# A minibinder for a DUF306 domain

The target is a DUF306 domain-containing protein from Usitatibacter rugosus, and the sequence used here may be just one domain of it.

Target sequence: MPEPVTLAGTGWTVPGAANPGAAARLEFSTTGRVTGFTGCNMLTGSYTYDGDRLEVAAATTKRACLGAGNEAEALMLAILAGRPRAAISGNKLILTTPDGKRLELDRN

Starting design, a 75-residue minibinder: SDKRYEFTIHIIREDGSKVTLDIIIIKTSEGIITVKIFAIDAEGNIKTYIFFFPDDGDNIVEVYFEGRIYTPILN

Predicted complex (target, then binder):
Amino acid sequence: MPEPVTLAGTGWTVPGAANPGAAARLEFSTTGRVTGFTGCNMLTGSYTYDGDRLEVAAATTKRACLGAGNEAEALMLAILAGRPRAAISGNKLILTTPDGKRLELDRN
Amino acid sequence: SDKRYEFTIHIIREDGSKVTLDIIIIKTSEGIITVKIFAIDAEGNIKTYIFFFPDDGDNIVEVYFEGRIYTPILN
Repeated sequence: MPEPVTLAGTGWTVPGAANPGAAARLEFSTTGRVTGFTGCNMLTGSYTYDGDRLEVAAATTKRACLGAGNEAEALMLAILAGRPRAAISGNKLILTTPDGKRLELDRN
Repeated sequence: SDKRYEFTIHIIREDGSKVTLDIIIIKTSEGIITVKIFAIDAEGNIKTYIFFFPDDGDNIVEVYFEGRIYTPILN
């Protein structure tokens, strides 16, 4: 019933940022690399996806952002650290952790 | 042992109002950088932010506030 989820070779952007440069985003390579922007910091690392859970091991730059960028980063990092399930519905990627945190992204 | 650094940044917005950032940075012996920031507006309202970073030997933590980057030096 759920369609198979393919992350490799895809890119995604969190909607609602004040401008395009501020938007949090993730790119999943075909070679197991993830890169992105948390809303505050540049992010780079590796990922695996076994069809159920997304595992991410990544590092970020050391920028302390106050306000909206801080909030966006906190959510993205909590999601990525939480081994979320991935669901794709049309142009939406939905990441949901077992504890119920949820992040919705638009396909690039 | 832990190392503690304190900084104050005085910001004047385009409308002339002032914000003060009081910044405390602690580098622990356990290899963690803790950054605590008190953002104080002209009316005295305070917002507090706490950040944790791995201490990778780099002495730079950038602080982003309203479109500008400030770089406290931890030397």

The site centres on a short target strand, Arg63, Ala64 and Cys65. Loop residues Lys62, Leu66 and Gly67 flank it, and Asn70 lies in a nearby helix. Every structure and binding outcome here comes from prediction, and none has been measured.

Substitutions are always in the binder. Each trial is made on, and compared with, the working design, meaning the best one so far.

## The binder's sheet against the target strand

Trial 1 is Ile69Met, and predicted affinity falls. Ile69, on the binder's sixth strand, only grazes target Arg63, yet with methionine the model cannot place the binder with confidence. Losing a branched side chain that suits a strand may matter, but so light a contact does not explain the result.

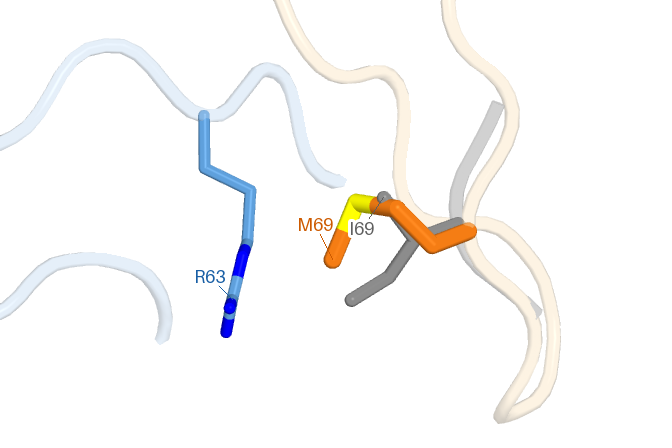
Ile69Met beside target Arg63, with the old side chain gray, the new one orange and target residues blue. Throughout, dashed lines are the polar contacts of just the one model drawn; the text goes by what most predictions agree on, which may be fewer bonds.

Trial 2, Phe51Leu/Asp56Asn, is predicted to impair binding. Phe51, on the fourth strand, rests against target Ala64, while Asp56, in a loop, forms a salt bridge with target Lys62. The variant has no reliable docked position. It gives up both an aromatic ring and a negative charge, and either loss could be responsible.

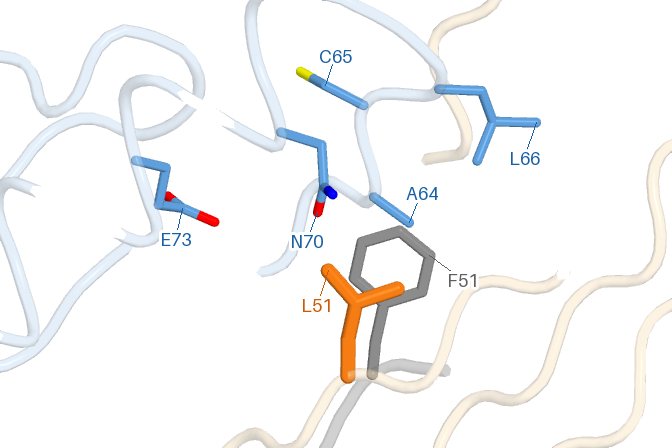
Phe51Leu with target Ala64, Cys65, Leu66, Asn70 and Glu73.

With Tyr49Arg/Phe65Tyr in trial 3, the modelled interface improves. These positions, on the fourth and fifth strands, lie against target Leu66 before and after; arginine's long carbon stem can cover a leucine much as a ring does. The new contacts appear elsewhere: binder Ile33 meets target Lys62, binder Phe53 reaches target Arg63, and binder Ile60 makes a backbone hydrogen bond to target Lys62. The binder may be seating more closely along the site, though neither substitution can take the credit alone. Both enter the working design.

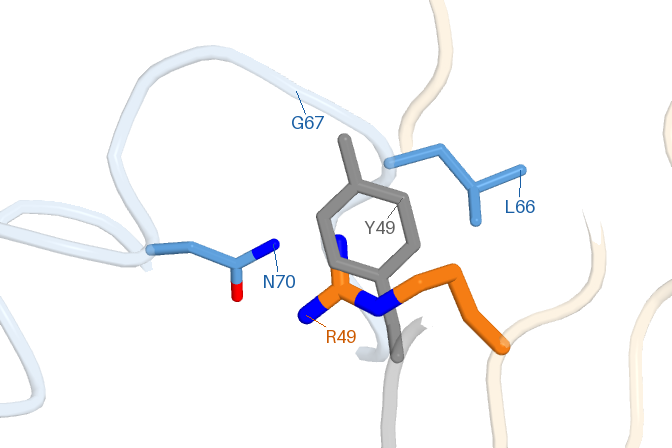
Tyr49Arg with target Leu66, Gly67 and Asn70.

Trial 4 makes Phe51Lys, and predicted affinity falls sharply. In the working design, the Phe51 ring spans target Ala64, Cys65 and Leu66. With lysine, the model finds no convincing complex. A flexible, charged side chain is probably a poor cover for this nonpolar patch, and it brings positive charge to a site that already has some.

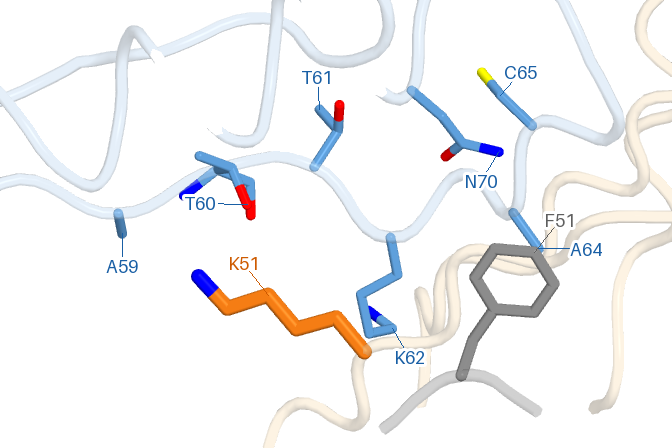
Phe51Lys laid onto the earlier design's pose, with target Ala59, Thr60, Thr61, Lys62, Ala64, Cys65 and Asn70.

In trial 5, Lys47Thr leaves predicted affinity about the same. Although position 47 shares the fourth strand with Phe51, neither lysine nor threonine holds a steady contact with the target. Lys47 stays.

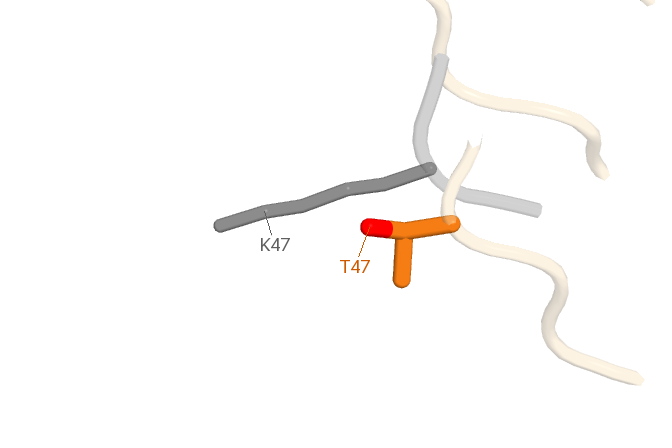
Lys47Thr, with no target residue near enough to draw.

## The pairing strand and the strands behind it

Tyr64His, in trial 6, makes the design less likely to bind, by the model. Tyr64 is on the fifth strand, which pairs with the target. Its backbone hydrogen-bonds to that of target Ala64 and Leu66, and it lies against target Arg63 and Cys65. Histidine keeps all of this, but binder Ile69 loses its contact with target Arg63. The smaller ring may support that corner less well without adding an interaction in return.

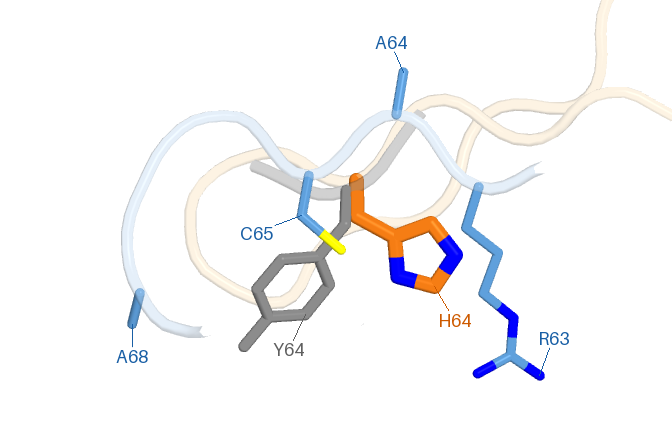
Tyr64His with target Arg63, Ala64, Cys65 and Ala68.

Trial 7 introduces Thr34Ile, and predicted affinity rises. Neither residue at this third-strand position touches the target consistently, so the contacts offer no explanation. Isoleucine could help indirectly, by steadying the binder's sheet. It is carried forward.

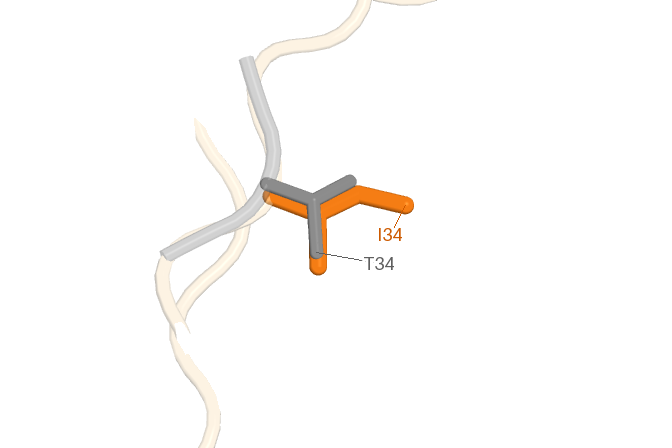
Thr34Ile, with no target residue within drawing range.

Trial 8, Tyr64Glu, is predicted to improve binding. Glutamate preserves the backbone pairing and the contacts with target Arg63 and Cys65, and adds a hydrogen bond to the backbone of target Leu66. A carboxylate is a good acceptor for an exposed backbone NH, and its charge suits the neighbourhood of an arginine, although no salt bridge appears here. Neither tyrosine nor histidine makes the extra bond, which suggests that it matters more than having a ring. Glu64 joins the working design.

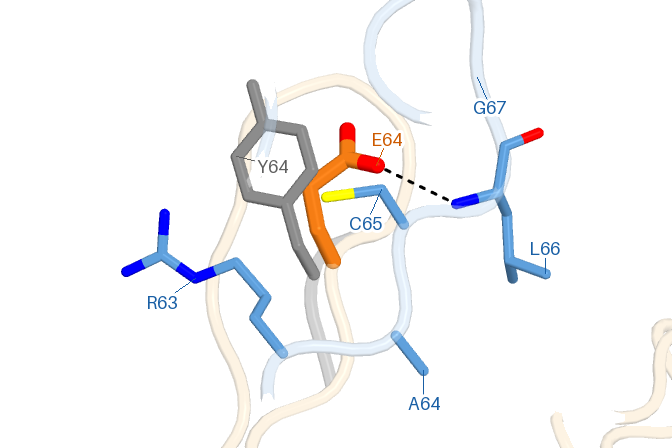
Tyr64Glu with target Arg63, Ala64, Cys65, Leu66 and Gly67.

After Pro54Ala in trial 9, the design is about as likely to bind, by the model. Both residues, on the fourth strand, just brush target Lys62. Binder Asp56 stops nestling against that lysine, at no evident cost. Proline is retained.

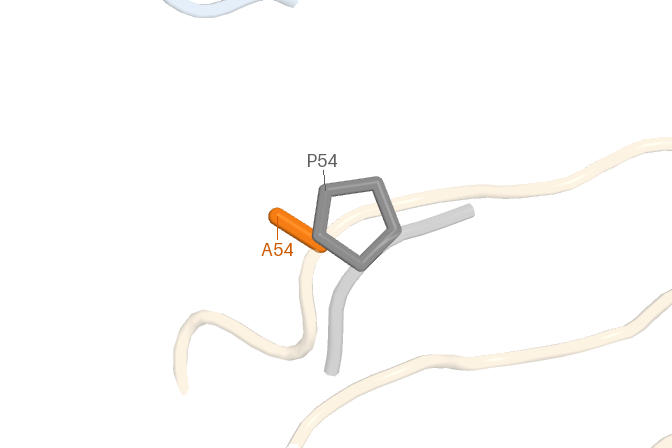
Pro54Ala, with no target residue close enough to show.

The modelled interface improves with Ala39Val in trial 10. Alanine, on the third strand, has no steady target contact, whereas valine reaches just far enough to touch target Leu66. Valine also favors strands more than alanine does, so the gain may reflect a firmer sheet as well as a little more nonpolar cover. The working design takes Val39.

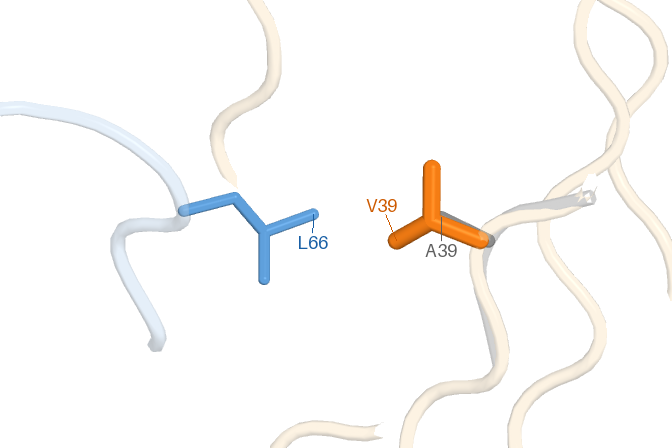
Ala39Val beside target Leu66.

## The binder's outlying surface

Trial 11 is Glu6Val, and predicted affinity holds steady. This first-strand position makes no lasting contact with the target as either residue, so the charge it gives up has no partner there. Glu6 remains.

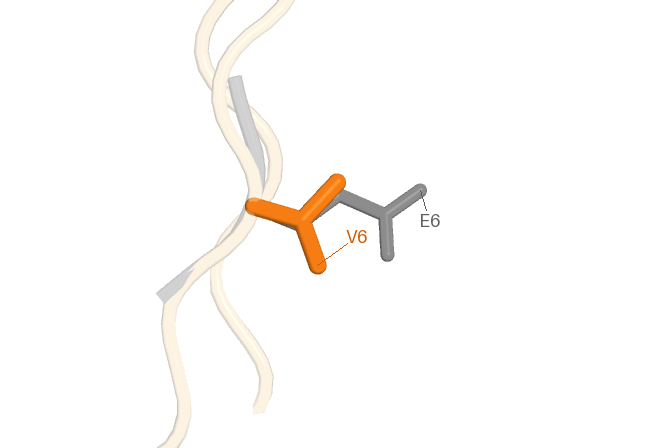
Glu6Val, with no target residue near enough to appear.

Ile12Val, in trial 12, is predicted to leave binding much as it is. It trims one carbon from another first-strand side chain, with no steady target contact before or after, and is not adopted.

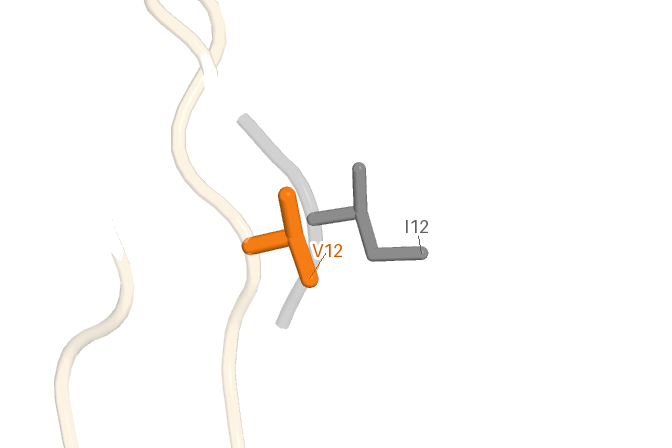
Ile12Val, with no target residue in drawing range.

In trial 13, Ser17Thr leaves the modelled interface essentially unchanged. Threonine keeps the hydroxyl and adds a methyl group on the second strand, but neither residue engages the target. Serine stays.

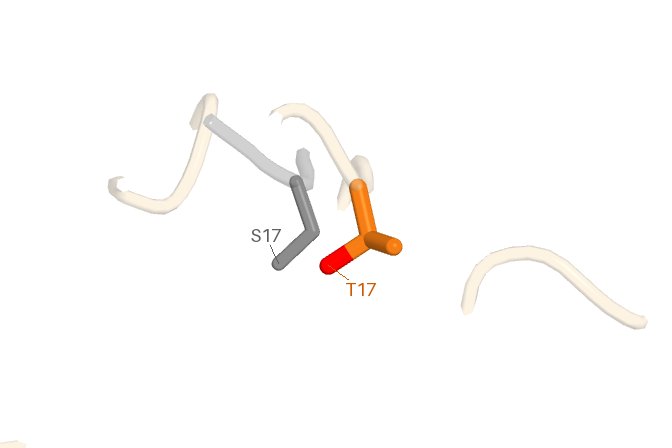
Ser17Thr, with no target residue close enough to draw.

Trial 14 makes Arg68Lys, and predicted affinity hardly moves. The positive charge is conserved, and unlike its sixth-strand neighbour Ile69, this position has no regular contact with the target. The working design keeps Arg68.

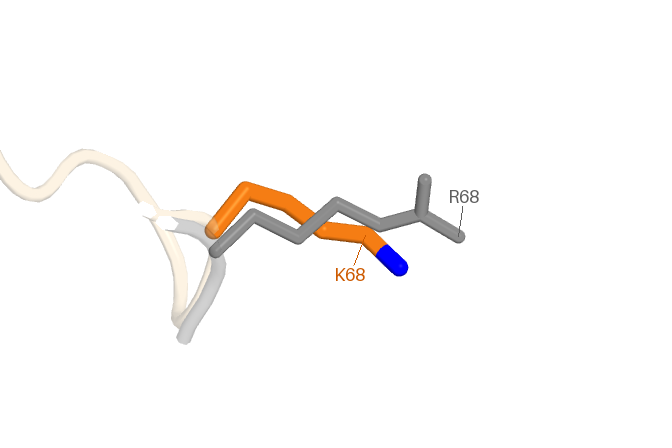
Arg68Lys, with no target residue near enough to show.

## Along the site from target Lys62 to Gly67

With Val63Thr in trial 15, the modelled interface deteriorates badly. Binder Val63 lies in the pairing strand and lightly touches target Ala64 and Leu66. Threonine has nearly the same shape, but the model no longer docks the binder with confidence. Side chains alternate sides along a strand, so position 63 should face away from binder Glu62 and Glu64, toward the nonpolar contacts. A hydroxyl buried there without a partner could unsettle the interface or the binder's own core.

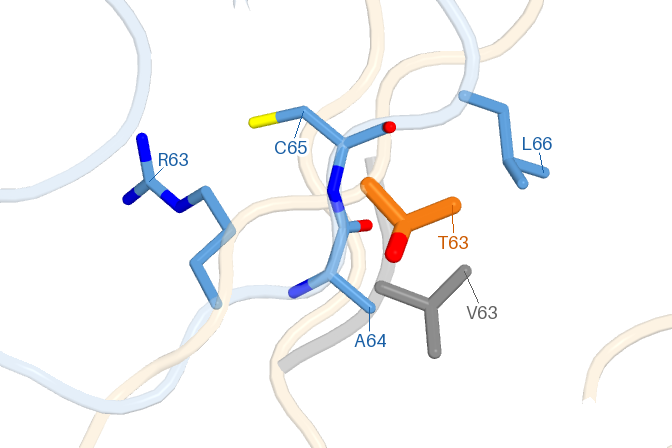
Val63Thr laid onto the earlier design's pose, with target Arg63, Ala64, Cys65 and Leu66.

Trial 16, Ile37Thr/Phe53Ala, is predicted to impair binding severely. Ile37, on the third strand, presses against target Leu66, and Phe53, on the fourth, covers target Lys62, Arg63 and Ala64. No dependable complex emerges for the variant. Removing nonpolar surface at both ends of the site is a likely cause, but the share of each substitution is unknown.

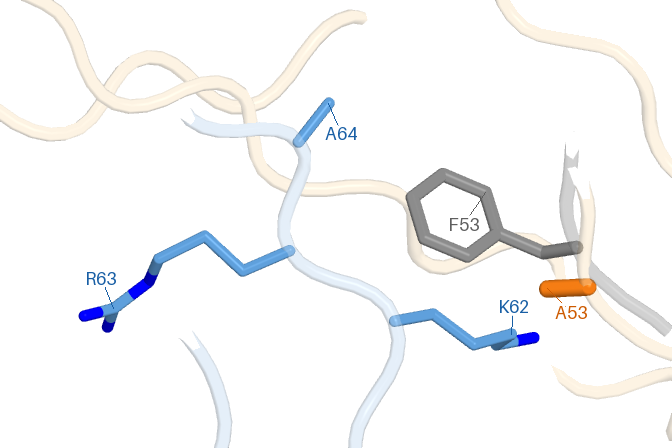
Phe53Ala with target Lys62, Arg63 and Ala64.

Trial 17 repeats Pro54Ala, now with Val39 present, and predicted affinity is again about level. Either side chain only skims target Lys62, so the proline ring seems to contribute little to the interface. Pro54 is left in place.

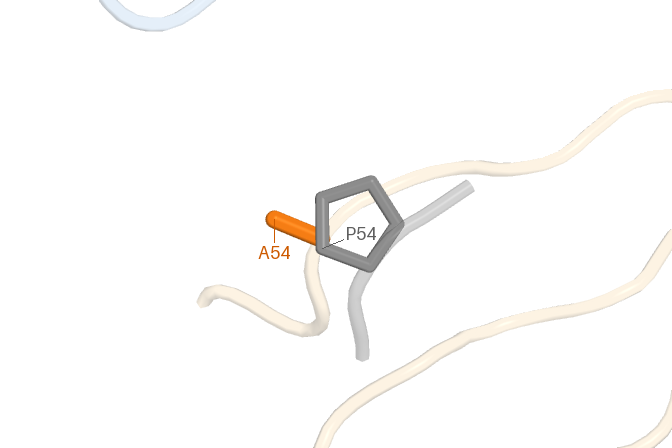
Pro54Ala, again with no target residue close enough to draw.

Glu62Ala, in trial 18, makes the design far less likely to bind, by the model. Binder Glu62, on the pairing strand, shares backbone hydrogen bonds with target Lys62 and Ala64, lies against target Arg63 and forms a salt bridge with it. Alanine keeps the backbone bonds and still touches the arginine, but the salt bridge is gone. Binder Asp56 also loses its close contact with target Lys62. Since that happens harmlessly in trial 9, the missing salt bridge is the more probable cause.

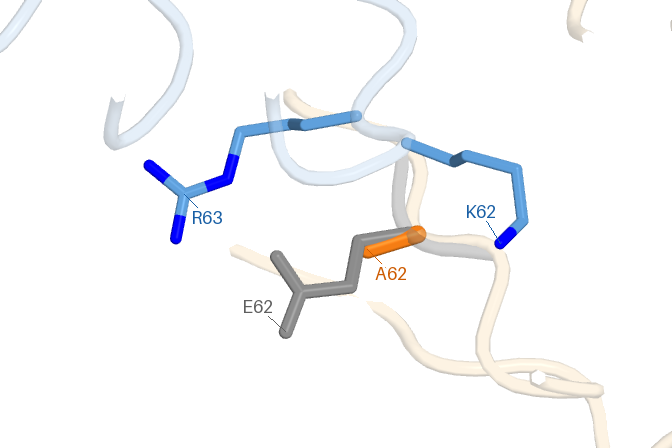
Glu62Ala with target Lys62 and Arg63.

Trial 19 restores the starting tyrosines with Arg49Tyr/Glu64Tyr, and predicted affinity falls steeply. In the working design, Arg49 now hydrogen-bonds to the backbone of target Leu66, and Glu64 to that of target Leu66 and Gly67. Tyr49 still lies against target Leu66 and bonds to the backbone of target Gly67 instead, while Tyr64 keeps the strand pairing and its contacts with target Arg63 and Cys65 but loses the extra bonds.

Elsewhere, binder Val63 moves closer to target Leu66, but binder Phe51 leaves target Cys65, and binder Asp56 and Ile60 loosen their hold on target Lys62. The result agrees with trial 8 in favoring glutamate at 64, though it cannot isolate the role of Arg49.

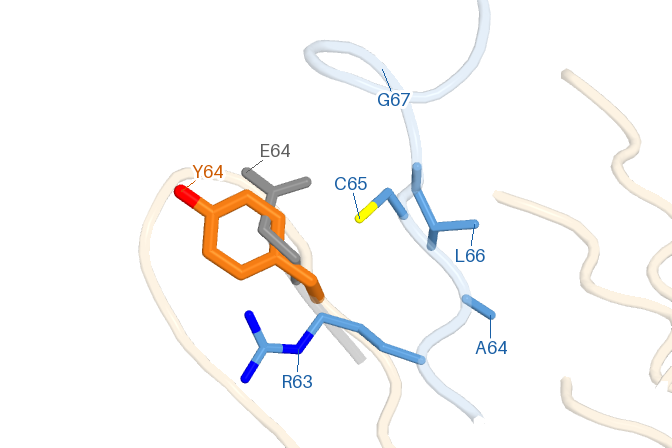
Glu64Tyr with target Arg63, Ala64, Cys65, Leu66 and Gly67.

## The whole interface

The best design is the one reached in trial 10, carrying Thr34Ile/Ala39Val/Tyr49Arg/Tyr64Glu/Phe65Tyr. The model is confident in its interface and predicts far better binding than for the starting design.

Final design: SDKRYEFTIHIIREDGSKVTLDIIIIKTSEGIIIVKIFVIDAEGNIKTRIFFFPDDGDNIVEVEYEGRIYTPILN

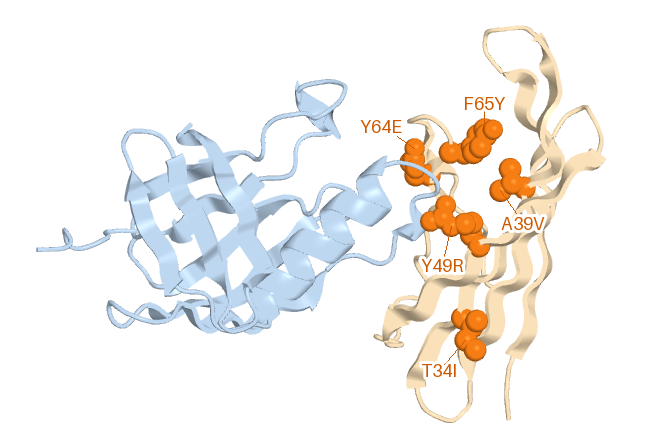
The final complex, with the target pale blue, the binder pale orange and side chains that differ from the start as orange spheres.

The predictions favor a binder strand that pairs with the target backbone from Lys62 to Leu66, with glutamates at binder positions 62 and 64. Glu62 forms a salt bridge with target Arg63, and Glu64 hydrogen-bonds to the backbone of target Leu66 and Gly67. Binder Asp56 and Asp58 answer the charge of target Lys62, though neither is tested alone.

The models also favor nonpolar cover beside that pairing. Binder Phe51 and Phe53 lie over the target strand, Val63 sits between the glutamates, and Ile69 meets target Arg63. Binder Leu21, Ile37, Val39, Tyr65 and the stem of Arg49 gather around target Leu66. Isoleucine is preferred at binder position 34, for reasons the contacts do not reveal.

The substitutions tried at binder positions 6, 12, 17, 47, 54 and 68 make little predicted difference. What the predictions advise against is lysine at 51, a hydroxyl at 63, methionine at 69, a ring in place of Glu64, stripping nonpolar bulk from 37 and 53 together, and removing the acid at 62.